# Fitting a helical minibinder to a Big-1 domain

Exposed nonpolar side chains offer a binder something to bury, but charged groups and backbone polar atoms beside them complicate the job: any that lose their water need new partners. This was the problem posed by a site on a Big-1 domain-containing protein from an Actinomycetes bacterium. Every structure and binding outcome described here was computed by a model, and none was measured in an experiment.

Target sequence: MLELLVALTLPFKAILHAPTHTPHVNTPWPISIRVTDRTGHPIRARLTMRLLLGGVPVGKVDNGRVYTFTGTWRERKGEEITFPAEGRGHRLTFEALVTARGRTVKLNYWVQPR

Starting binder, 79 residues: MTEEEVRRELEELMGLPGVTEEQRRQARRLYRRARRVARRLRRGEPTEEISPDETEEEFWAAFIRFMRRFLERGEEPAD

Modelled complex:
Amino acid sequence: MLELLVALTLPFKAILHAPTHTPHVNTPWPISIRVTDRTGHPIRARLTMRLLLGGVPVGKVDNGRVYTFTGTWRERKGEEITFPAEGRGHRLTFEALVTARGRTVKLNYWVQPR
Amino acid sequence: MTEEEVRRELEELMGLPGVTEEQRRQARRLYRRARRVARRLRRGEPTEEISPDETEEEFWAAFIRFMRRFLERGEEPAD
């Protein structure tokens, strides 16, 4: 697969914003995800999220819930992502799977919970 | 922990009361994937998803903690 070519032809942009690479365990970690077409206009998207250890999927986020939204997705207050104590001191990958315009991208963000 | 210690502990976890056959299949799939990661660490071929300072033994210790969470508590891993 030509990953660079696919990225150049992707019909949308997706951006993850996260507060820290080193969240405390079991502490709210509020993120946002912005999805637009190539000209910056908000578009409809679907989102699921998971945790990886070395690329191995070791955890669901929000019980595997699929979110549908247009433009920007933010967590509801009191329902923010937390990282489990089992991950304390180890690098995990937070992975957002974003689908829009019939295509899916992975937005990866490393965390090392403390 | 060594790979051998992890394999033995995982077999014990898969044998716990209440663990389903579907959970055992998932655990075996995750273990096979984890072995590939461990081989990279042994060869000095780190992935982008692992700290450059992490050892194979540290990786296995974290992996089994997540497997205990999965099999003892029912906290399902993602596919």

The target's strands presented L53, V56, P57, V58 and L92, with R50, K60, E86, H90 and R91 supplying polar groups. In the starting model, the binder's second helix lay against target V56 and P57, and the following loop passed target G54 and R91. Its third helix reached from target L53 to E86, and its tail ran by target R50 and K60.

Each candidate was made from, and compared with, the best design so far, called the reference. The starting binder was the first reference.

## The tail and the second helix

The L30F/D79Y candidate was far less likely to bind, by the model. Binder L30 had rested on target V56 and P57, and the backbone of binder D79 had hydrogen-bonded to target R50. With the aromatic replacements, the model could not place the binder reliably. Added bulk may have disturbed the fit, but neither mutation could be blamed separately.

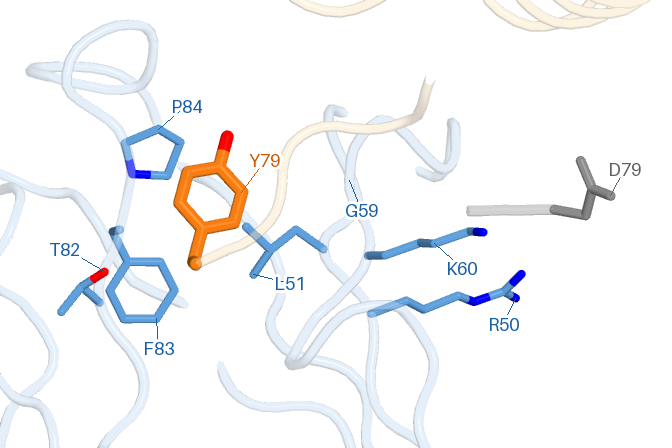
D79Y superimposed on the reference pose near target R50 and K60, with the old side chain gray, the new one orange and target residues blue. Each close-up shows one of several predicted models, with close polar atoms joined by dashes; the text goes by what most predictions agree on, which may be fewer bonds.

P77W/D79V also lowered the predicted chance of binding. Binder W77 kept the proline's contact with target V58, while V79 traded the hydrogen bond to target R50 for packing against L51, G59 and V61. Elsewhere, binder R33 left target V56, binder R69 left target P84, and binder R73 lost its salt bridge to target E86. The new tail contacts apparently did not repay those losses.

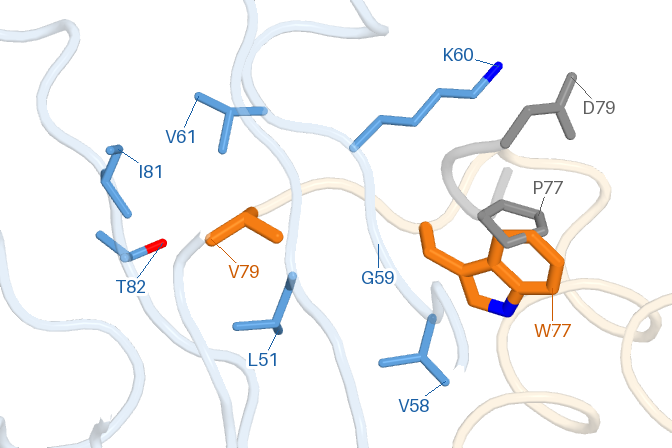
P77W/D79V near target L51, V58 and V61, with the old binder superimposed on the new pose.

## The loop leading into the third helix

With E54P/E58D, the model judged binding much less likely. Binder E54 had only grazed target H90 and R91, and binder E58 only H90, yet the candidate had no dependable placement. Such faint contacts did not explain the drop, although proline could have restricted the loop's backbone.

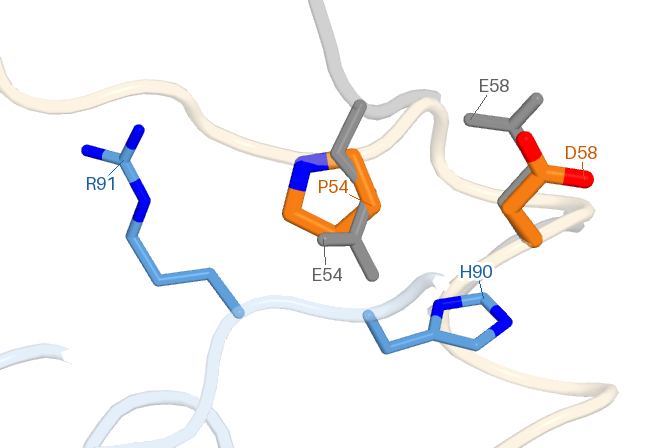
E54P/E58D superimposed on the reference pose beside target H90 and R91.

E54D alone left the predicted likelihood of binding about the same. The shorter side chain kept its negative charge and still brushed target R91, though no longer H90. The change appeared tolerable but was not carried forward.

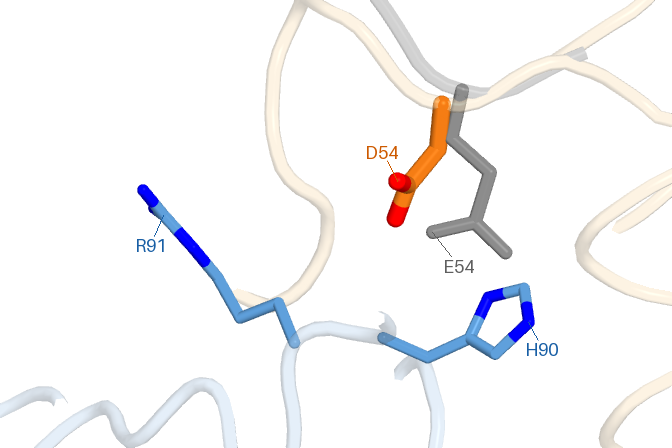
Binder E54D beside target H90 and R91.

M14A/D79E likewise made little difference to the prediction. Binder position 14, in the first helix, had no consistent target contact with either side chain. Binder E79 merely skimmed target R50 and P57 where D79 had made a backbone hydrogen bond, and binder E76 gained packing against target K60. The reference stood.

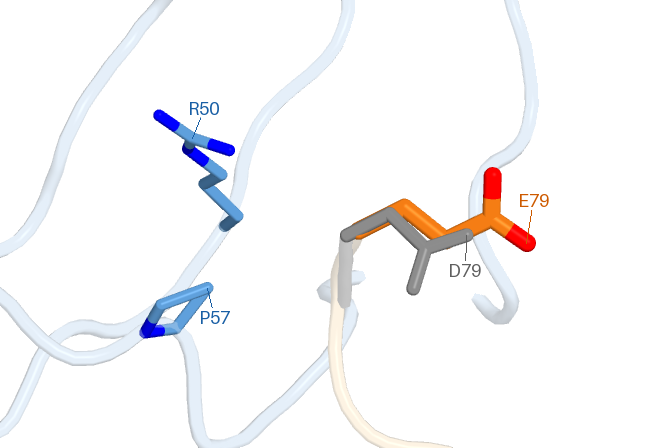
Binder D79E near target R50 and P57.

The S51D candidate was about as likely to bind as the reference, by the model. Aspartate lay against target R91 as serine had, with no salt bridge despite the opposite charges. The hydrogen bond from binder D79 to target R50 disappeared again, suggesting that it contributed little.

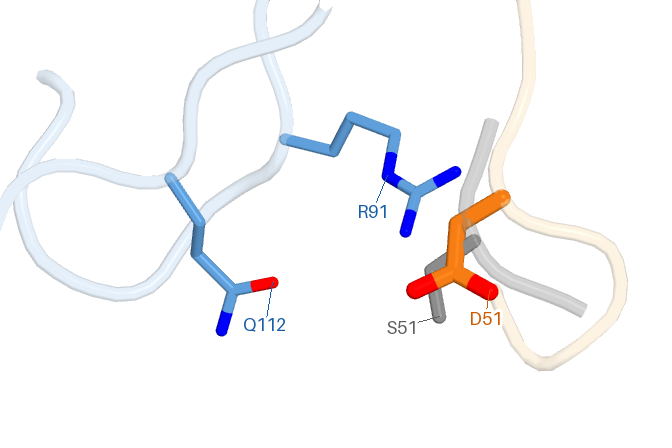
Binder S51D with target R91 and Q112.

P46R/I50V made binding more likely in the model and became the reference. Neither proline nor arginine at binder position 46 held a steady target contact. Binder I50 had packed against target G54, whereas the smaller valine only grazed G54 and R91. The new interaction lay between the mutations, where the backbone of binder E48 hydrogen-bonded to target R91. The pair may have let the loop settle differently, but their contributions were not separated.

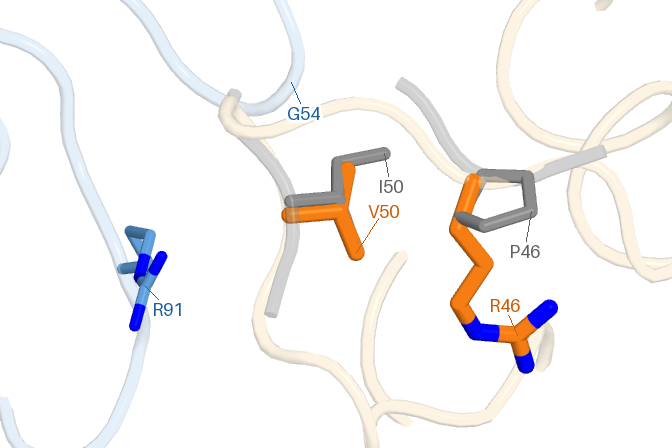
Binder P46R/I50V with target G54 and R91.

## The nonpolar patch and the neighbouring strand

L30M/F66N sharply reduced the modelled chance of binding. Binder F66 had nestled among target V58, P84, E86, G87 and L92, while binder L30 covered target V56 and P57. No reliable complex emerged afterwards. A small polar amide was plausibly a poor substitute for a phenyl ring, although the flexible methionine could also have contributed.

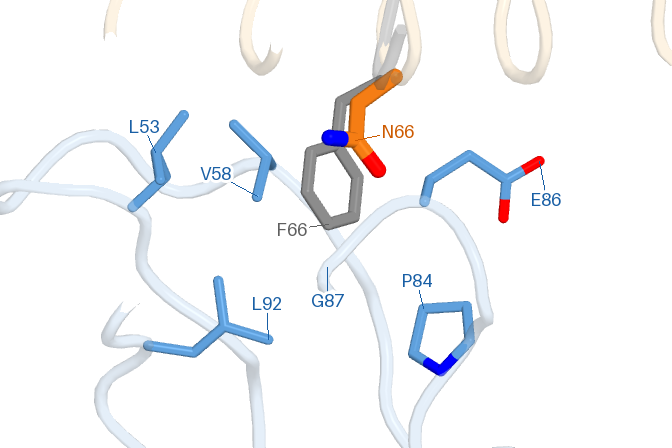
F66N superimposed on the reference pose among target V58, P84, E86 and L92.

The model rated E56A/A78G more likely to bind, and both mutations joined the reference. Binder position 56 had no persistent target contact before or after. Binder A78 had leaned on target R50 and K60, whereas G78 hydrogen-bonded to R50 through its backbone. Backbone-to-backbone hydrogen bonds also appeared between binder E76 and target K60 and between binder P77 and target V58, and binder E54 gained a hydrogen bond to target H90.

Glycine permits backbone angles that alanine disfavors, so it may have let the tail align with the target's strand. Alanine at position 56 might also have steadied the third helix, and the credit belonged to the pair.

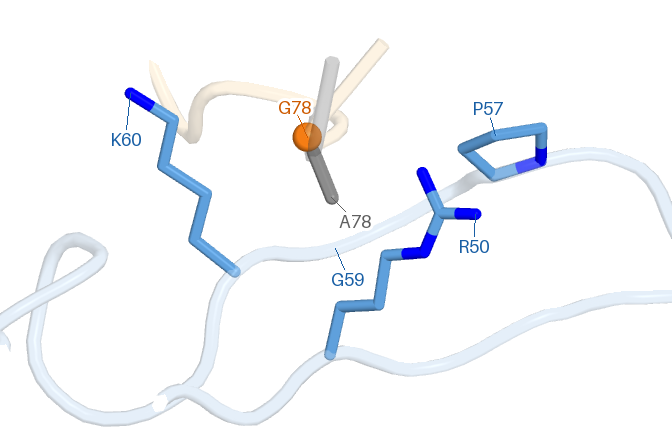
Binder A78G beside target R50, P57, G59 and K60.

The single mutation F59A left the binder far less likely to bind, by the model. Binder F59 had covered target L53, and with the ring reduced to a methyl group, the model found no convincing arrangement. Here the loss could be assigned to one position. The ring probably buried the leucine, and may also have supported the binder's own fold.

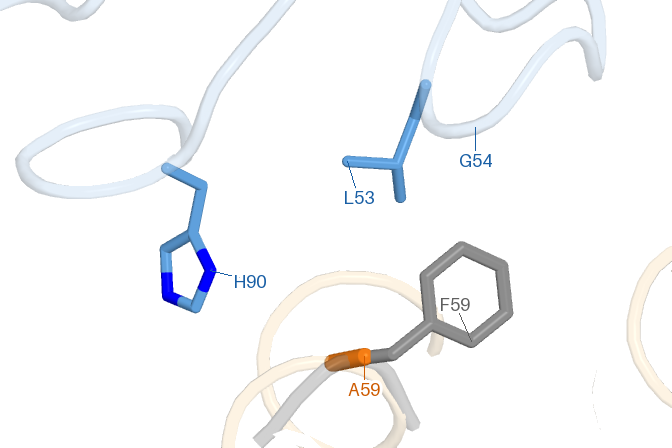
F59A superimposed on the reference pose near target L53, G54 and H90.

For F66L/R69M, predicted binding became less likely. Binder L66 touched target L53 and E86 but gave up the ring's contacts with V58, P84, G87 and L92. Binder M69 still lay against target P84 and E86, without arginine's salt bridge. Binder F63 and F70 picked up contacts on the target's strand, but the salt bridge from binder R73 and the backbone hydrogen bonds from binder E48 and E76 were lost. The rearranged nonpolar packing seemed insufficient compensation.

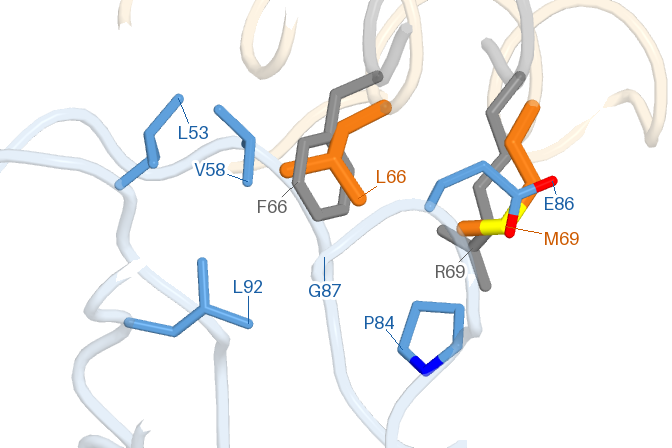
Binder F66L/R69M with target L53, V58, P84 and E86.

E54Q/F66V brought a steep fall in the computed likelihood of binding. The mutations neutralized the binder's hydrogen-bond partner for target H90 and removed the ring that reached from target V58 to L92. No trustworthy pose remained to inspect. Valine, being short and ill suited to helices, was a plausible cause, but its effect was not isolated.

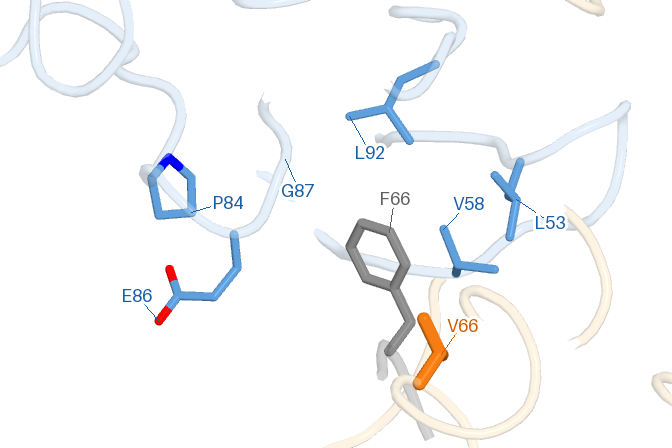
Binder F66V with target V58, P84, G87 and L92.

E49L/F66Y was less likely to bind than the reference, according to the model. Binder L49 touched target G54 just as glutamate had. Binder Y66 retained most of phenylalanine's partners but lost target P84, and the hydrogen bond from binder E48 to target R91 vanished. The added hydroxyl may have fitted poorly in largely nonpolar surroundings, or leucine may have unsettled the loop.

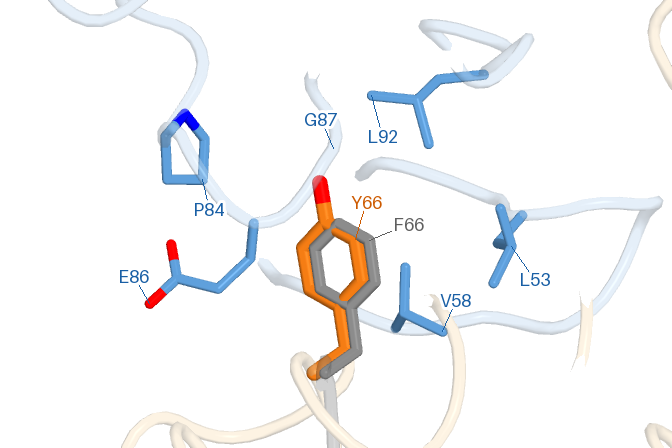
Binder F66Y among target V58, P84, E86, G87 and L92.

R33I/F66Y made binding far less likely in the model. Binder R33 had stretched over target V56 and P57 and hydrogen-bonded to the backbone of G55, a bond that isoleucine's side chain cannot make. The candidate could not be positioned with confidence. Tyrosine had accompanied a smaller loss in the previous candidate, which suggested a role for R33, although R33I was not tested alone.

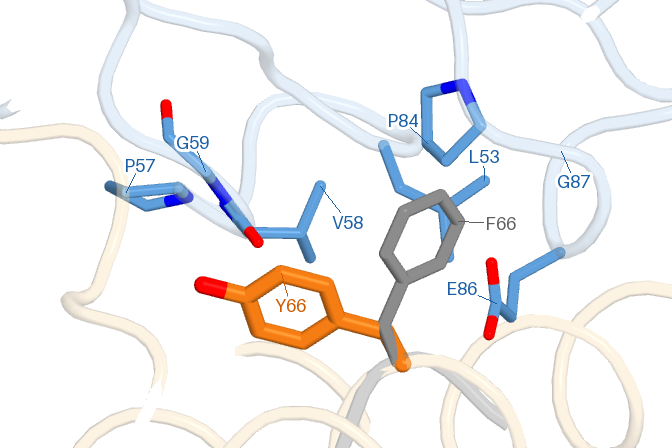
F66Y superimposed on the reference pose near target V58, P84 and E86.

## The polar rim of the site

With E49Q/R69G, the predicted chance of binding dropped greatly. Binder Q49 stayed against target G54 and added a hydrogen bond to the backbone of G55. Binder G69, however, scarcely reached target E86, losing arginine's salt bridge and its packing on P84. Binder F70 gained contact with target V58 and binder D79 formed a salt bridge with target R50, while binder E54 lost its bond to target H90 and binder E76 its backbone bond and packing with target K60. Glycine may have cost both charge pairing and helix stability, outweighing the new contacts.

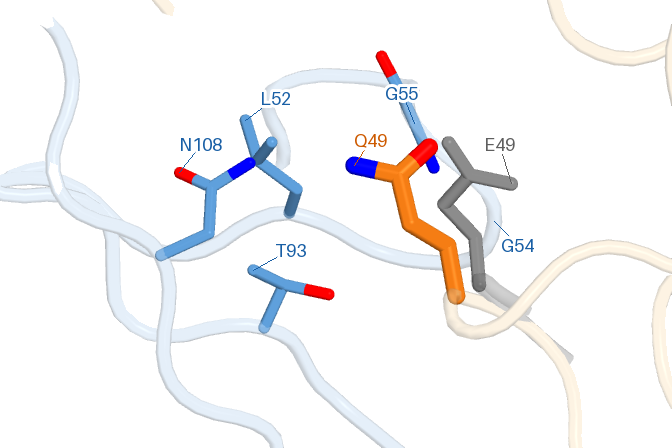
Binder E49Q near target L52, G54 and G55.

E58S raised the modelled likelihood of binding and was carried into the reference. Both glutamate and serine at this third-helix position only brushed target H90, so the contacts did not explain the gain. One possibility was reduced repulsion within an acidic stretch of the binder.

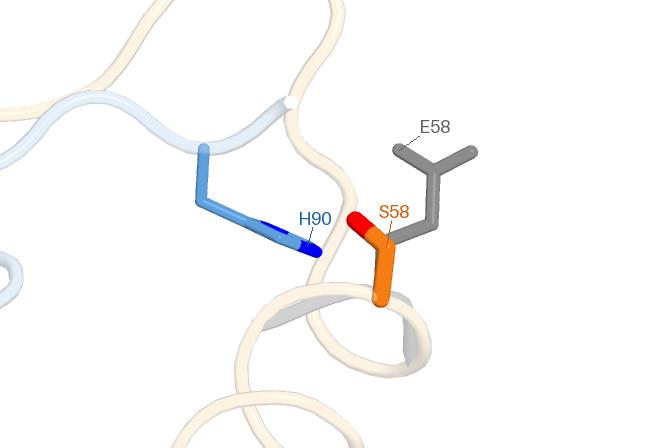
Binder E58S beside target H90.

The double charge reversal E54R/R65E was much less likely to bind, by the model. Binder R54 hydrogen-bonded to the backbone of target G89 instead of to H90. Binder E65 still lay against target E86 but lacked arginine's hydrogen bonds to H90 and the E86 backbone. Target R91 gained packing from binder S51 and lost its bond to binder E48. Placing a carboxylate against target E86 probably introduced repulsion, though either reversal could have mattered.

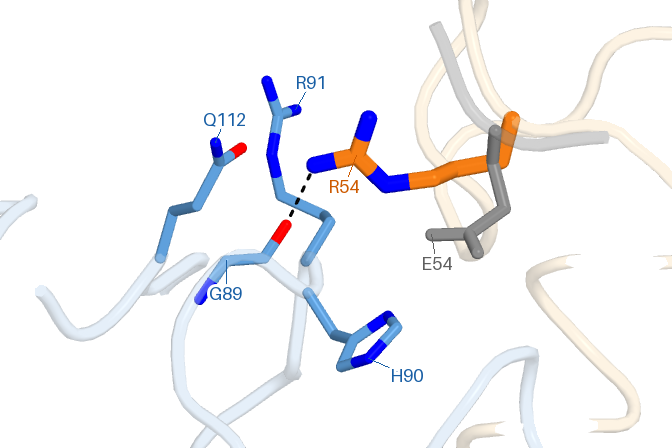
Binder E54R with target G89, H90 and R91.

S58N/P77L reduced the computed chance of binding. Binder N58, like serine, hardly met target H90. Binder L77 still packed against target V58 but lost the backbone hydrogen bonds that P77 had made with target V58 and G59. Proline may have held the tail in a shape suited to the strand. That fitted the earlier loss with P77W, although both replacements came with another mutation.

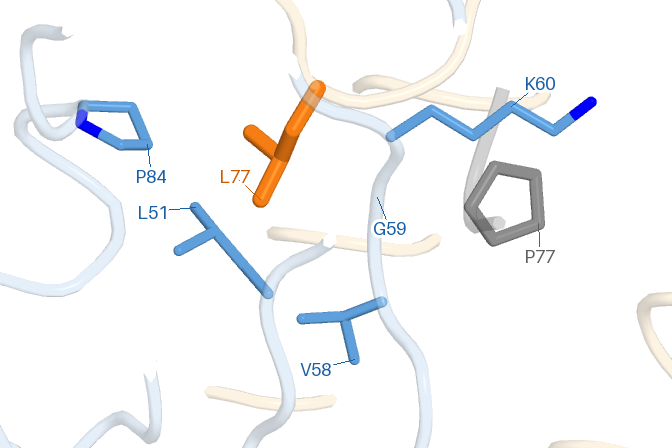
P77L near target V58, G59 and K60, with the old binder superimposed on the new pose.

After R65K, the model found binding about equally likely, and the reference kept its arginine. Binder K65 preserved the packing against target E86 but made neither the hydrogen bond to its backbone nor the one to target H90. Read alongside the candidate containing R65E, this suggested that a long, positive side chain mattered more than those particular bonds.

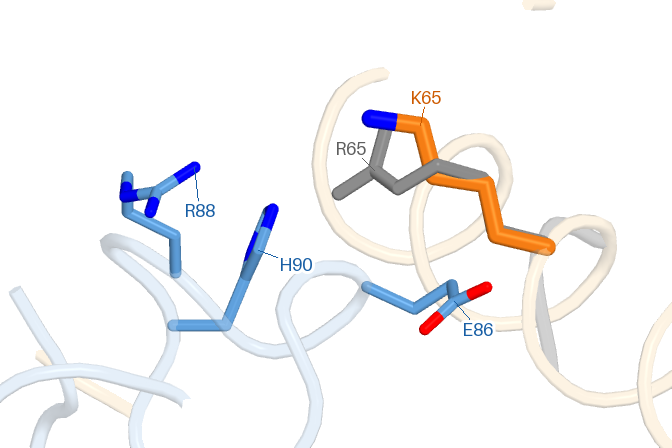
Binder R65K with target E86, R88 and H90.

## The interface as a whole

The best design carried P46R/I50V/E56A/E58S/A78G. By the model, it was far more likely to bind than the starting binder, and its interface was predicted with confidence.

Final sequence: MTEEEVRRELEELMGLPGVTEEQRRQARRLYRRARRVARRLRRGERTEEVSPDETAESFWAAFIRFMRRFLERGEEPGD

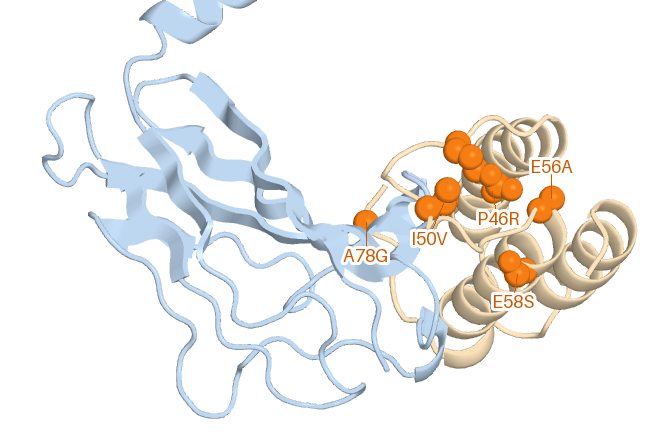
The whole final complex, with the target pale blue, the binder pale orange and side chains that differ from the start shown as orange spheres.

The predictions favored a nonpolar centre, with binder F59 on target L53 and binder F66 among target V58, P84, G87 and L92. The evidence for F59 was direct, whereas every replacement of F66 lost ground in company with another mutation. Beside them, the small binder A62 lay against target L53 and H90, and binder L30 and R33 covered target V56 and P57.

Around that centre, the model favored long, positive side chains facing target E86: binder R69 and R73 formed salt bridges, and either arginine or lysine served at position 65. It also favored designs with backbone hydrogen bonds at the edges, from binder E48 to target R91 and from the tail's E76, P77 and G78 to target K60, G59, V58 and R50. Near target H90, the preferred binder had a hydrogen-bonding glutamate at position 54 and a small, neutral serine at 58.

The predictions argued against shrinking the central phenylalanines or making F66 more polar. With the caution due to paired mutations, they also disfavored removing positive charge near target E86, replacing binder L30 or R33, and exchanging the tail's proline for a bulkier residue.